A surface rich in leucine and valine, with charged side chains scattered among them, sets a binder two tasks: to cover the nonpolar groups, and to do so without burying an unpaired charge or bringing like charges together. Here that surface belongs to an SRPBCC domain-containing protein from Phenylobacterium sp., and the binder is a nanobody. Every structure and outcome below comes from computation, not from an assay.

Target sequence: MEHRIGVQAPARVVWEVLADLDSWSQWNPLYTKAQGKLAIGGALVLTLQLPDESPETIRPVVTDWTPDSLLHWKLTLAGGLVRSVRYLEIDELAEASCIFANGEIMGGLLGRYVAKRMGRKMYRGFAAMGEALKVRAEARWRAEGGNPTSAS

Starting nanobody: QLQLVESGGGLVQPGGSLRLSCEASGFTFSDNVMGWYRQAPGKQRELVAFIRTDGSPTYADSVKGRFTISRDNAKNTVYLQMNSLRPEDTAIYYCATSKVSEIRYANIRLYWGKGTPVTVSS

Computed backbone of the complex, before any changes:
């Protein structure tokens, strides 16, 4: 499942917002706290807030990251019965115009049950994060003297 | 209260067979997935076999063709038939369940028995 949104800012600016994990508590409705470093094999500690759910702490492991482009992590739960790959990706279409795509692939023996039961709430969470990232990145770009966001 | 009670472990020679049983209570057995895990000394607990509510099984690659999981919903019991046992099958075997109706994104609870030890001596 995946949400895509247009962001009127350079990939660099979108990435600067995304990669600053310490600031996620200021803007990110899906991950209300974040601790850790972007290091392949390194663990993050995230407070996950899905719509209409209690907050949960998750400890994903970073699998890949590239400045201005992507952040991927994996999550293993229930002794390996649930595995997932989370992807946050920036595709620059033009100077100061990007697509932010963020989604998750559910796997393992119980992954389809998680997707069936929680997929709608997960998608709503991804959409909330994408909208909030758009707002913050576009505001940051305008503060740098970039063009104001026009109606798309 | 949810309880899982394993039995049938013991000492067996390589090439031998054992049948493990797990009697369950405190939940609607037929509505839940059931599994067997094992933990050898110094290793993490690993999945051995899993059986869905419709009776369809899944096996770890290391036990395919040697182990058979089955369930008897009338007796609230899941079984693990272990044939062609090898020294590397030596472990404590745990019965486990995850209530499908309680599955959430990150909050996936596994319920465990106390385990039954299996030793395959060479």
């Amino acid at each position: 499942m995946e949400h895509r949104i247009g962001v009127q800012a350079p990939a660099r600016v979108v990435w600067e917002v995304l990669a600053d994990l310490d600031s996620w508590s200021q803007w990110n409705p899906l991950y209300t706290k974040a601790q850790g470093k972007l290091a392949i094999g390194g663990a993050l500690v995230l407070t996950l807030q899905l719509p209409d759910e209690s907050p949960e702490t998750i400890r994903p492991v970073v699998t890949d990251w590239t400045p201005d482009s992507l952040l991927h992590w994996k999550l293993t739960l229930a002794g390996g019965l649930v595995r997932s790959v989370r992807y946050l990706e920036i595709d620059e279409l033009a100077e100061a115009s990007c697509i932010f795509a963020n989604g998750e692939i559910m796997g393992g023996l119980l992954g389809r049950y998680v997707a069936k039961r929680m997929g709608r709430k997960m998608y709503r969470g991804f959409a909330a994060m994408g909208e909030a990232l758009k707002v913050r990145a576009e505001a940051r770009w305008r503060a740098e003297g970039g063009n104001p966001t026009s109606a798309s | 209260q949810l309880q899982l009670v394993e039995s049938g472990g013991g000492l067996v020679q390589p090439g031998g067979s054992l049948r493990l049983s797990c009697e369950a209570s405190g939940f609607t057995f037929s509505d839940n997935v059931m599994g067997w895990y094992r933990q050898a000394p110094g290793k993490q607990r690993e999945l051995v076999a899993f059986i869905r509510t419709d009776g369809s099984p899944t096996y770890a690659d290391s036990v395919k063709g040697r182990f058979t999981i089955s369930r008897d919903n009338a007796k609230n019991t899941v079984y693990l038939q272990m044939n062609s046992l090898r020294p590397e099958d030596t472990a404590i075997y745990y019965c486990a369940t995850s209530k499908v109706s309680e599955i959430r994104y990150a909050n996936i609870r596994l319920y465990w028995g106390k385990g039954t030890p299996v030793t395959v001596s060479s």

Residues are numbered sequentially along each chain, not by an antibody scheme. Each mutant is compared with the working design, the highest-ranked sequence so far, which at first is the starting nanobody.

R52V, in CDR2, is predicted to boost binding. The arginine sits close to target R112, whereas the valine is neutral and just grazes target L110. Relief of charge repulsion is a likely reason, although contacts also shift elsewhere: binder Y37 gains a hydrogen bond to the backbone of target A78, and binder F50 trades target L110 for L81. The mutation enters the working design.

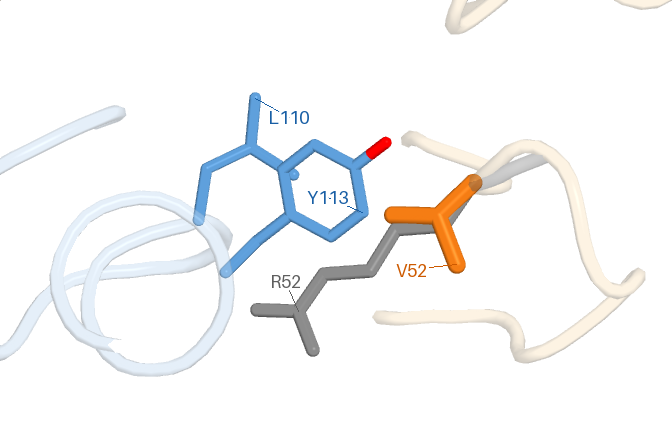
R52V near target L110 and Y113, with the old binder laid onto the new pose; the old side chain is gray, the new one orange and target residues blue. Here and below, any dashes link polar atoms that lie close in one sampled model; the description keeps to bonds found in a majority of the models.

With I108R, in CDR3, predicted binding is far weaker. The isoleucine rests against target L77 and V82, while the mutant cannot be placed on the target with confidence. A long, charged side chain probably has no way to satisfy its charge between these nonpolar neighbors. The isoleucine stays.

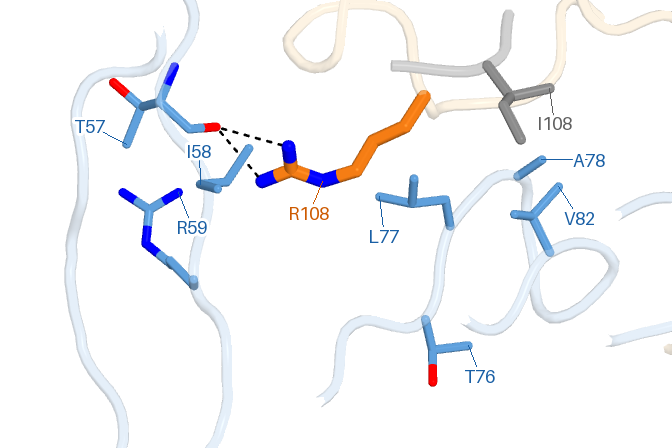
I108R amid target T57, I58, R59, T76, L77, A78 and V82.

The CDR3 mutant N107P ranks far lower and is set aside. The asparagine's backbone makes a hydrogen bond to target E56, and with proline no reliable complex emerges. Proline's ring tightly restricts the backbone, so it may keep the loop from taking the shape that fits this site.

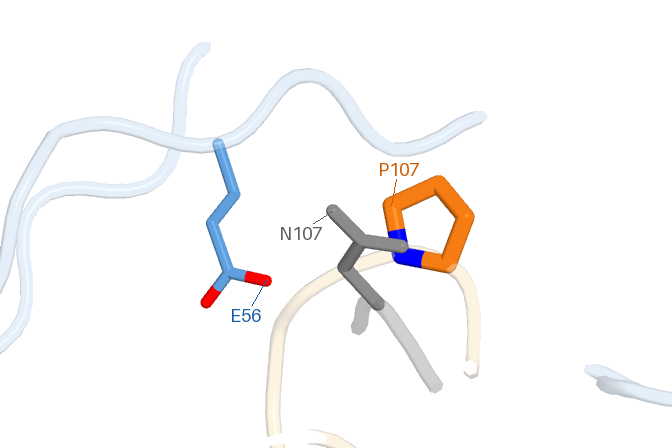
N107P laid onto the earlier design's pose, beside target E56.

L110A, also in the binder's CDR3, is predicted to diminish binding sharply. In the working design this leucine only brushes target A78, yet without it the binding mode becomes uncertain. So light a contact does not explain the loss. The leucine may instead help to support CDR3, and it is retained.

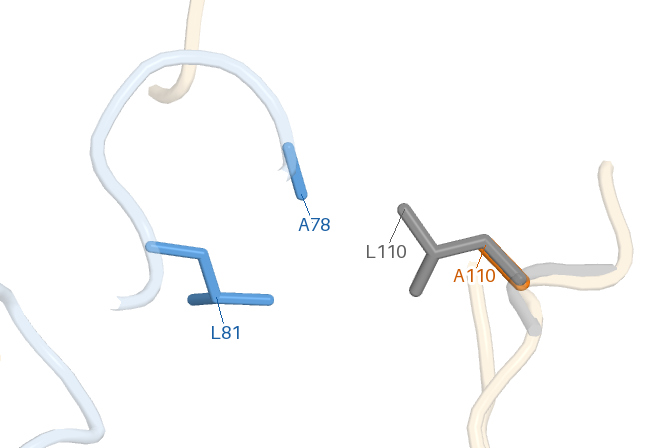
Binder L110A laid onto the earlier design's pose, with target A78 and L81.

Predicted binding is greatly improved by A106G in CDR3. The alanine lies against target E56 and I58 and makes a backbone hydrogen bond to E56. Glycine gives up that bond and only skims target E56, I58, L75 and L77, while binder V33 gains contact with target Y113 and binder F50 with target L110. The local contacts alone would not suggest a gain. Removing the methyl group, or freeing the backbone, may let the whole nanobody settle more comfortably. The working design is now R52V/A106G.

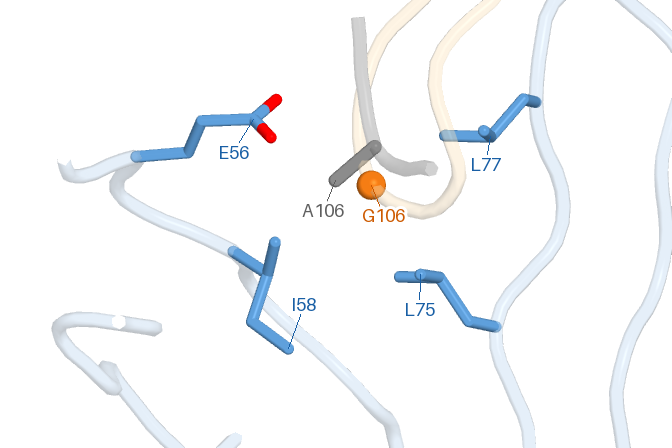
A106G with target E56, I58, L75 and L77.

The mutant E102S is predicted to bind much worse. This CDR3 glutamate has no consistent partner on the target, and the serine scarcely reaches target M118. Elsewhere, binder T53 gains a hydrogen bond to target Y113 and binder Y37 loses its bond to target A78, among other shifts. These exchanges do not clearly account for so large a drop, though the glutamate may influence loop shape or charge balance. It remains in place.

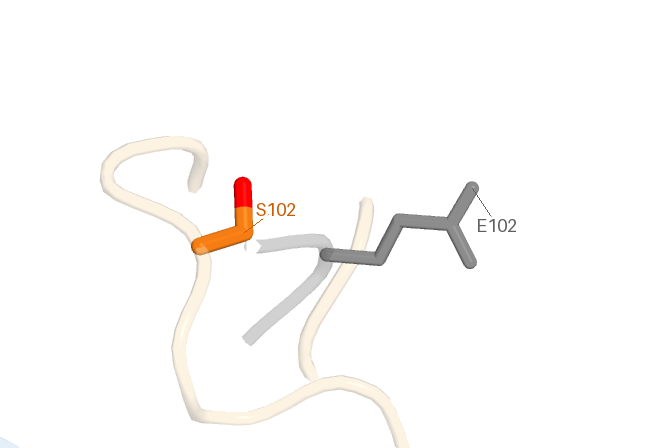
E102S, with no target residue close enough to be drawn.

I103Q, at the next position in CDR3, leaves predicted binding greatly reduced. The isoleucine makes a backbone hydrogen bond to target R117, and the mutant has no well-defined placement. Glutamine has the same backbone atoms, so the branched, nonpolar side chain may be what holds them in position. The mutation is dropped.

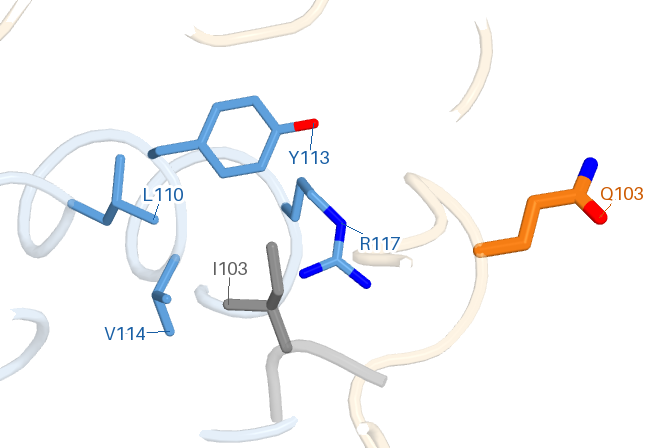
I103Q laid onto the earlier design's pose, with target L110, Y113, V114 and R117.

Y105T ranks far below the working design. This CDR3 tyrosine nestles among target L48, L50, M106 and M122, and it both touches and hydrogen-bonds to target E104. With threonine, the modelled complex is unreliable. Threonine also has a hydroxyl, but it is presumably too short to fill the nonpolar space or reach the glutamate. Tyrosine is kept.

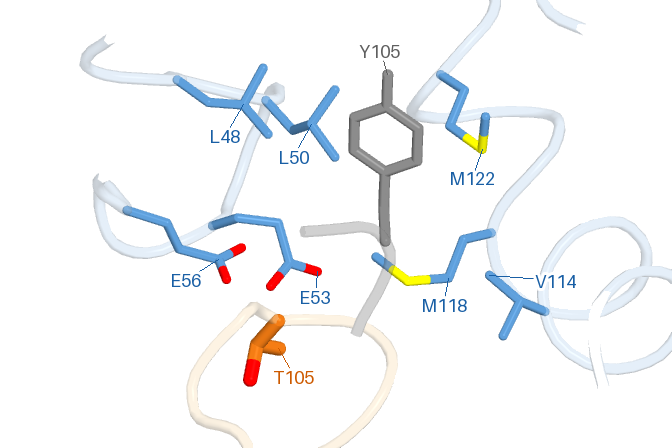
Y105T laid onto the earlier design's pose, with target L48, L50, E53, E56, V114, M118 and M122.

Back in CDR2, V52F is predicted to diminish binding. The valine by now sits against target Y113, and phenylalanine reaches both target Y113 and L110. However, binder V33 and F50 lose their respective contacts with those two residues, and binder V100 no longer leans on target R117. The larger ring seems to gain its contacts at its neighbors' expense, so valine stays.

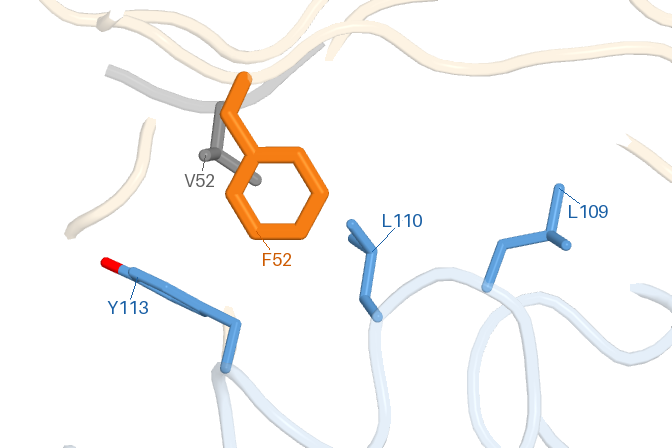
V52F with target L109, L110 and Y113.

Predicted binding is weaker with F50S, also in CDR2. The phenylalanine covers target L81 and L110, whereas serine makes only glancing contact with target L81 and L109. Binder V33, L47 and V52 all change partners. A small polar group is probably a poor substitute for an aromatic ring against these leucines, and the mutant is not carried forward.

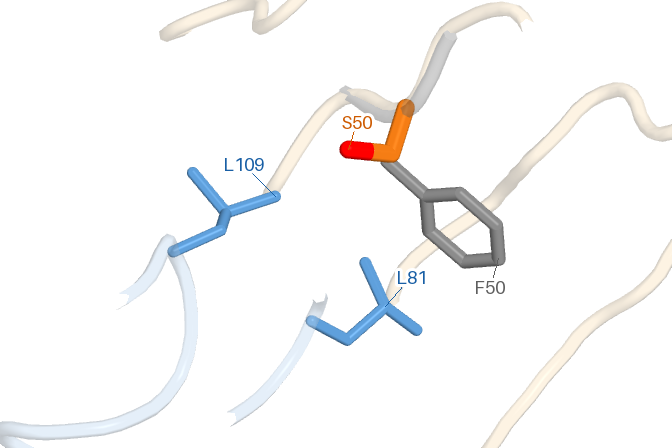
F50S with target L81 and L109, the old binder laid onto the new pose.

The CDR2 mutant T58S is predicted to bind better. Both residues lie against target L109, but serine also forms a hydrogen bond to its backbone. Losing the methyl group may free the hydroxyl to turn toward that partner. Farther off, binder G106 gains a backbone hydrogen bond to target E56, and binder Y105 loses contact with target M106. The working design becomes R52V/T58S/A106G.

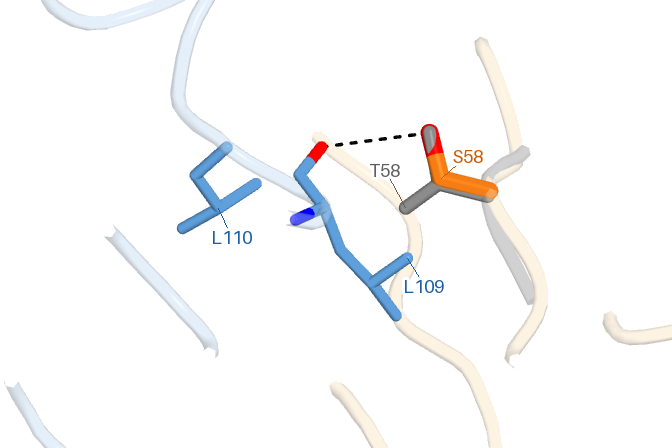
T58S beside target L109 and L110.

N107S, in CDR3, ranks higher and joins the working design. The asparagine's backbone hydrogen bond to target E56 disappears, and serine only lightly touches target E56 and L77. The contacts do not explain the gain, though a smaller residue that leaves the backbone free may suit this stretch of the loop.

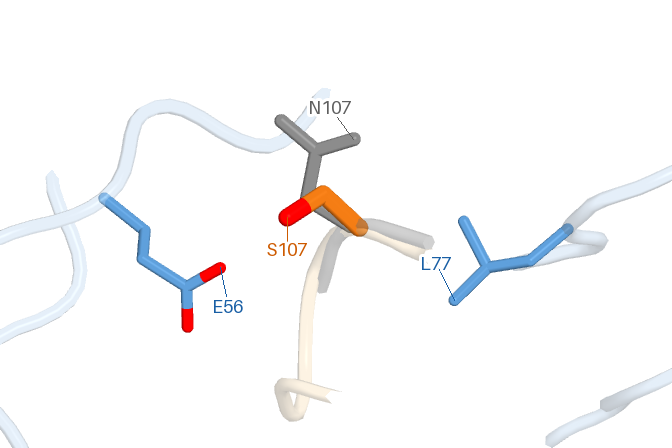
N107S beside target E56 and L77.

With V100Y, in CDR3, predicted binding is reduced. Valine rests on target R117 and makes a backbone hydrogen bond to it. Tyrosine keeps both interactions and adds contact with target Y113, so the contacts offer no reason for the decline. Fitting the bulky ring may carry a cost of its own. Valine is retained.

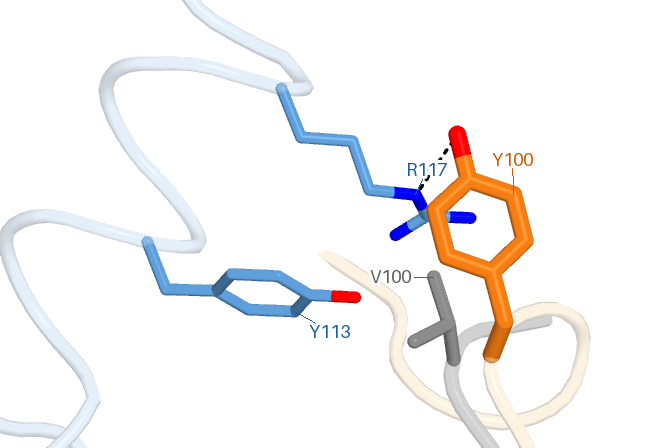
V100Y with target Y113 and R117.

I103Q, tried again on the updated working design, is predicted to bind far worse. As before, the isoleucine's backbone bonds to target R117, and the glutamine mutant finds no dependable arrangement on the target. The intervening mutations apparently do nothing to make this polar side chain acceptable, and isoleucine stays.

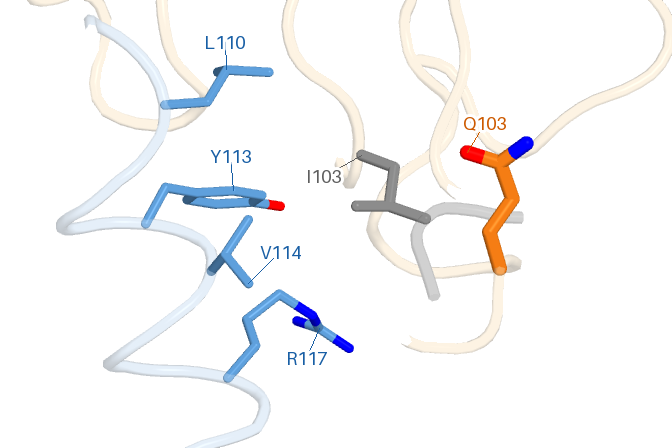
I103Q with target L110, Y113, V114 and R117.

Predicted binding is much weaker for the binder mutation L110K. The leucine makes only slight contact with target A78 and L81, but with lysine the complex is poorly defined. Since both a small residue and a long, charged one fare badly here, nonpolar bulk may be what matters, perhaps as support for the loop. The leucine is kept.

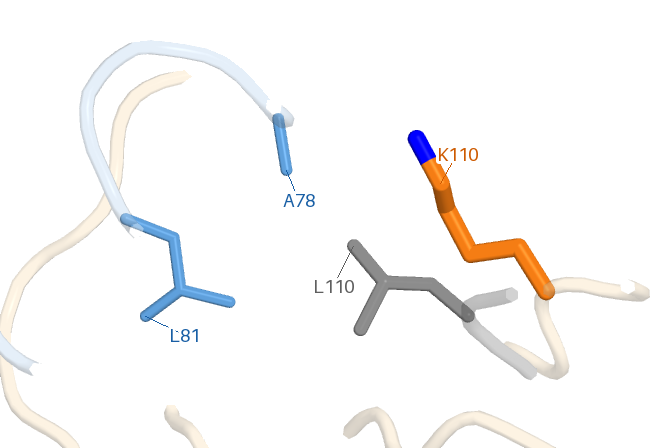
Binder L110K laid onto the earlier design's pose, with target A78 and L81.

T53Y, in CDR2, leaves predicted binding essentially unchanged. Threonine just reaches target Y113, and tyrosine finds no lasting contact. Binder V33 gains contact with target L110, while binder V100 loses its backbone hydrogen bond to target R117. The position appears to lie at the rim of the interface, where a larger side chain adds little. The mutation is not adopted.

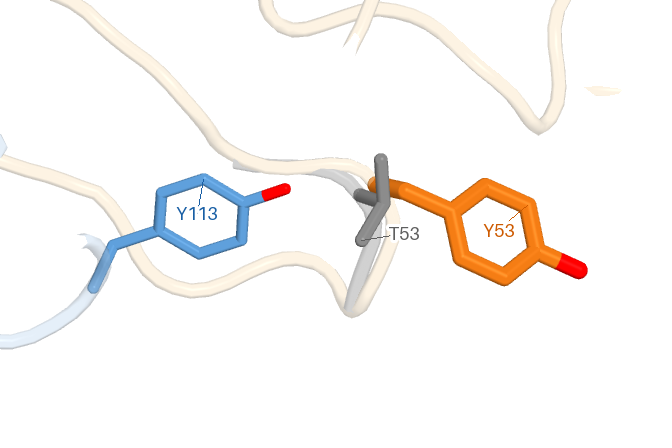
T53Y near target Y113.

The best design overall is R52V/T58S/A106G/N107S. It ranks far higher than the starting nanobody, and its interface is predicted with confidence.

Final nanobody: QLQLVESGGGLVQPGGSLRLSCEASGFTFSDNVMGWYRQAPGKQRELVAFIVTDGSPSYADSVKGRFTISRDNAKNTVYLQMNSLRPEDTAIYYCATSKVSEIRYGSIRLYWGKGTPVTVSS

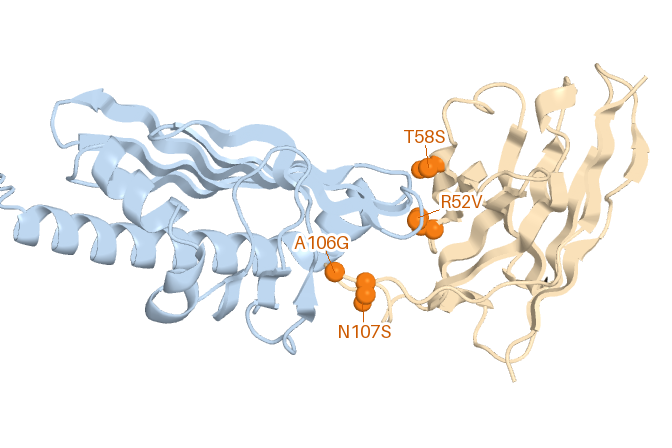
The whole final complex, with the target pale blue, the binder pale orange and the side chains that differ from the start as orange spheres.

For this target, the predictions favor a binder with large nonpolar anchors in CDR3. Binder Y105 fills the space among target L48, L50, I58, M118 and M122 while hydrogen-bonding to target E104, and binder I108 covers target L77, L81 and V82. Polar contacts surround these anchors. Binder R104 forms salt bridges with target E53 and E56, although no mutant tests it. Backbone hydrogen bonds link binder V100 and I103 to target R117, and binder G106 to target E56.

A second patch, made of target L81, L109, L110 and Y113, is covered by binder V33, L47, F50 and V52, with binder Y37 bonding to the backbone of target A78 nearby. On the binder, the predictions favor an aromatic ring at 50, a compact neutral residue at 52 and a serine at 58 that can reach the target's backbone. Between the CDR3 anchors they favor small residues, glycine at 106 and serine at 107.

The predictions argue against positive charge at binder positions 52, 108 and 110, aromatic bulk at 52 or 100, proline at 107, and small polar replacements for the rings at 50 and 105. They also favor keeping binder E102, I103 and L110, whose side chains seem to matter far more than their sparse contacts with the target suggest.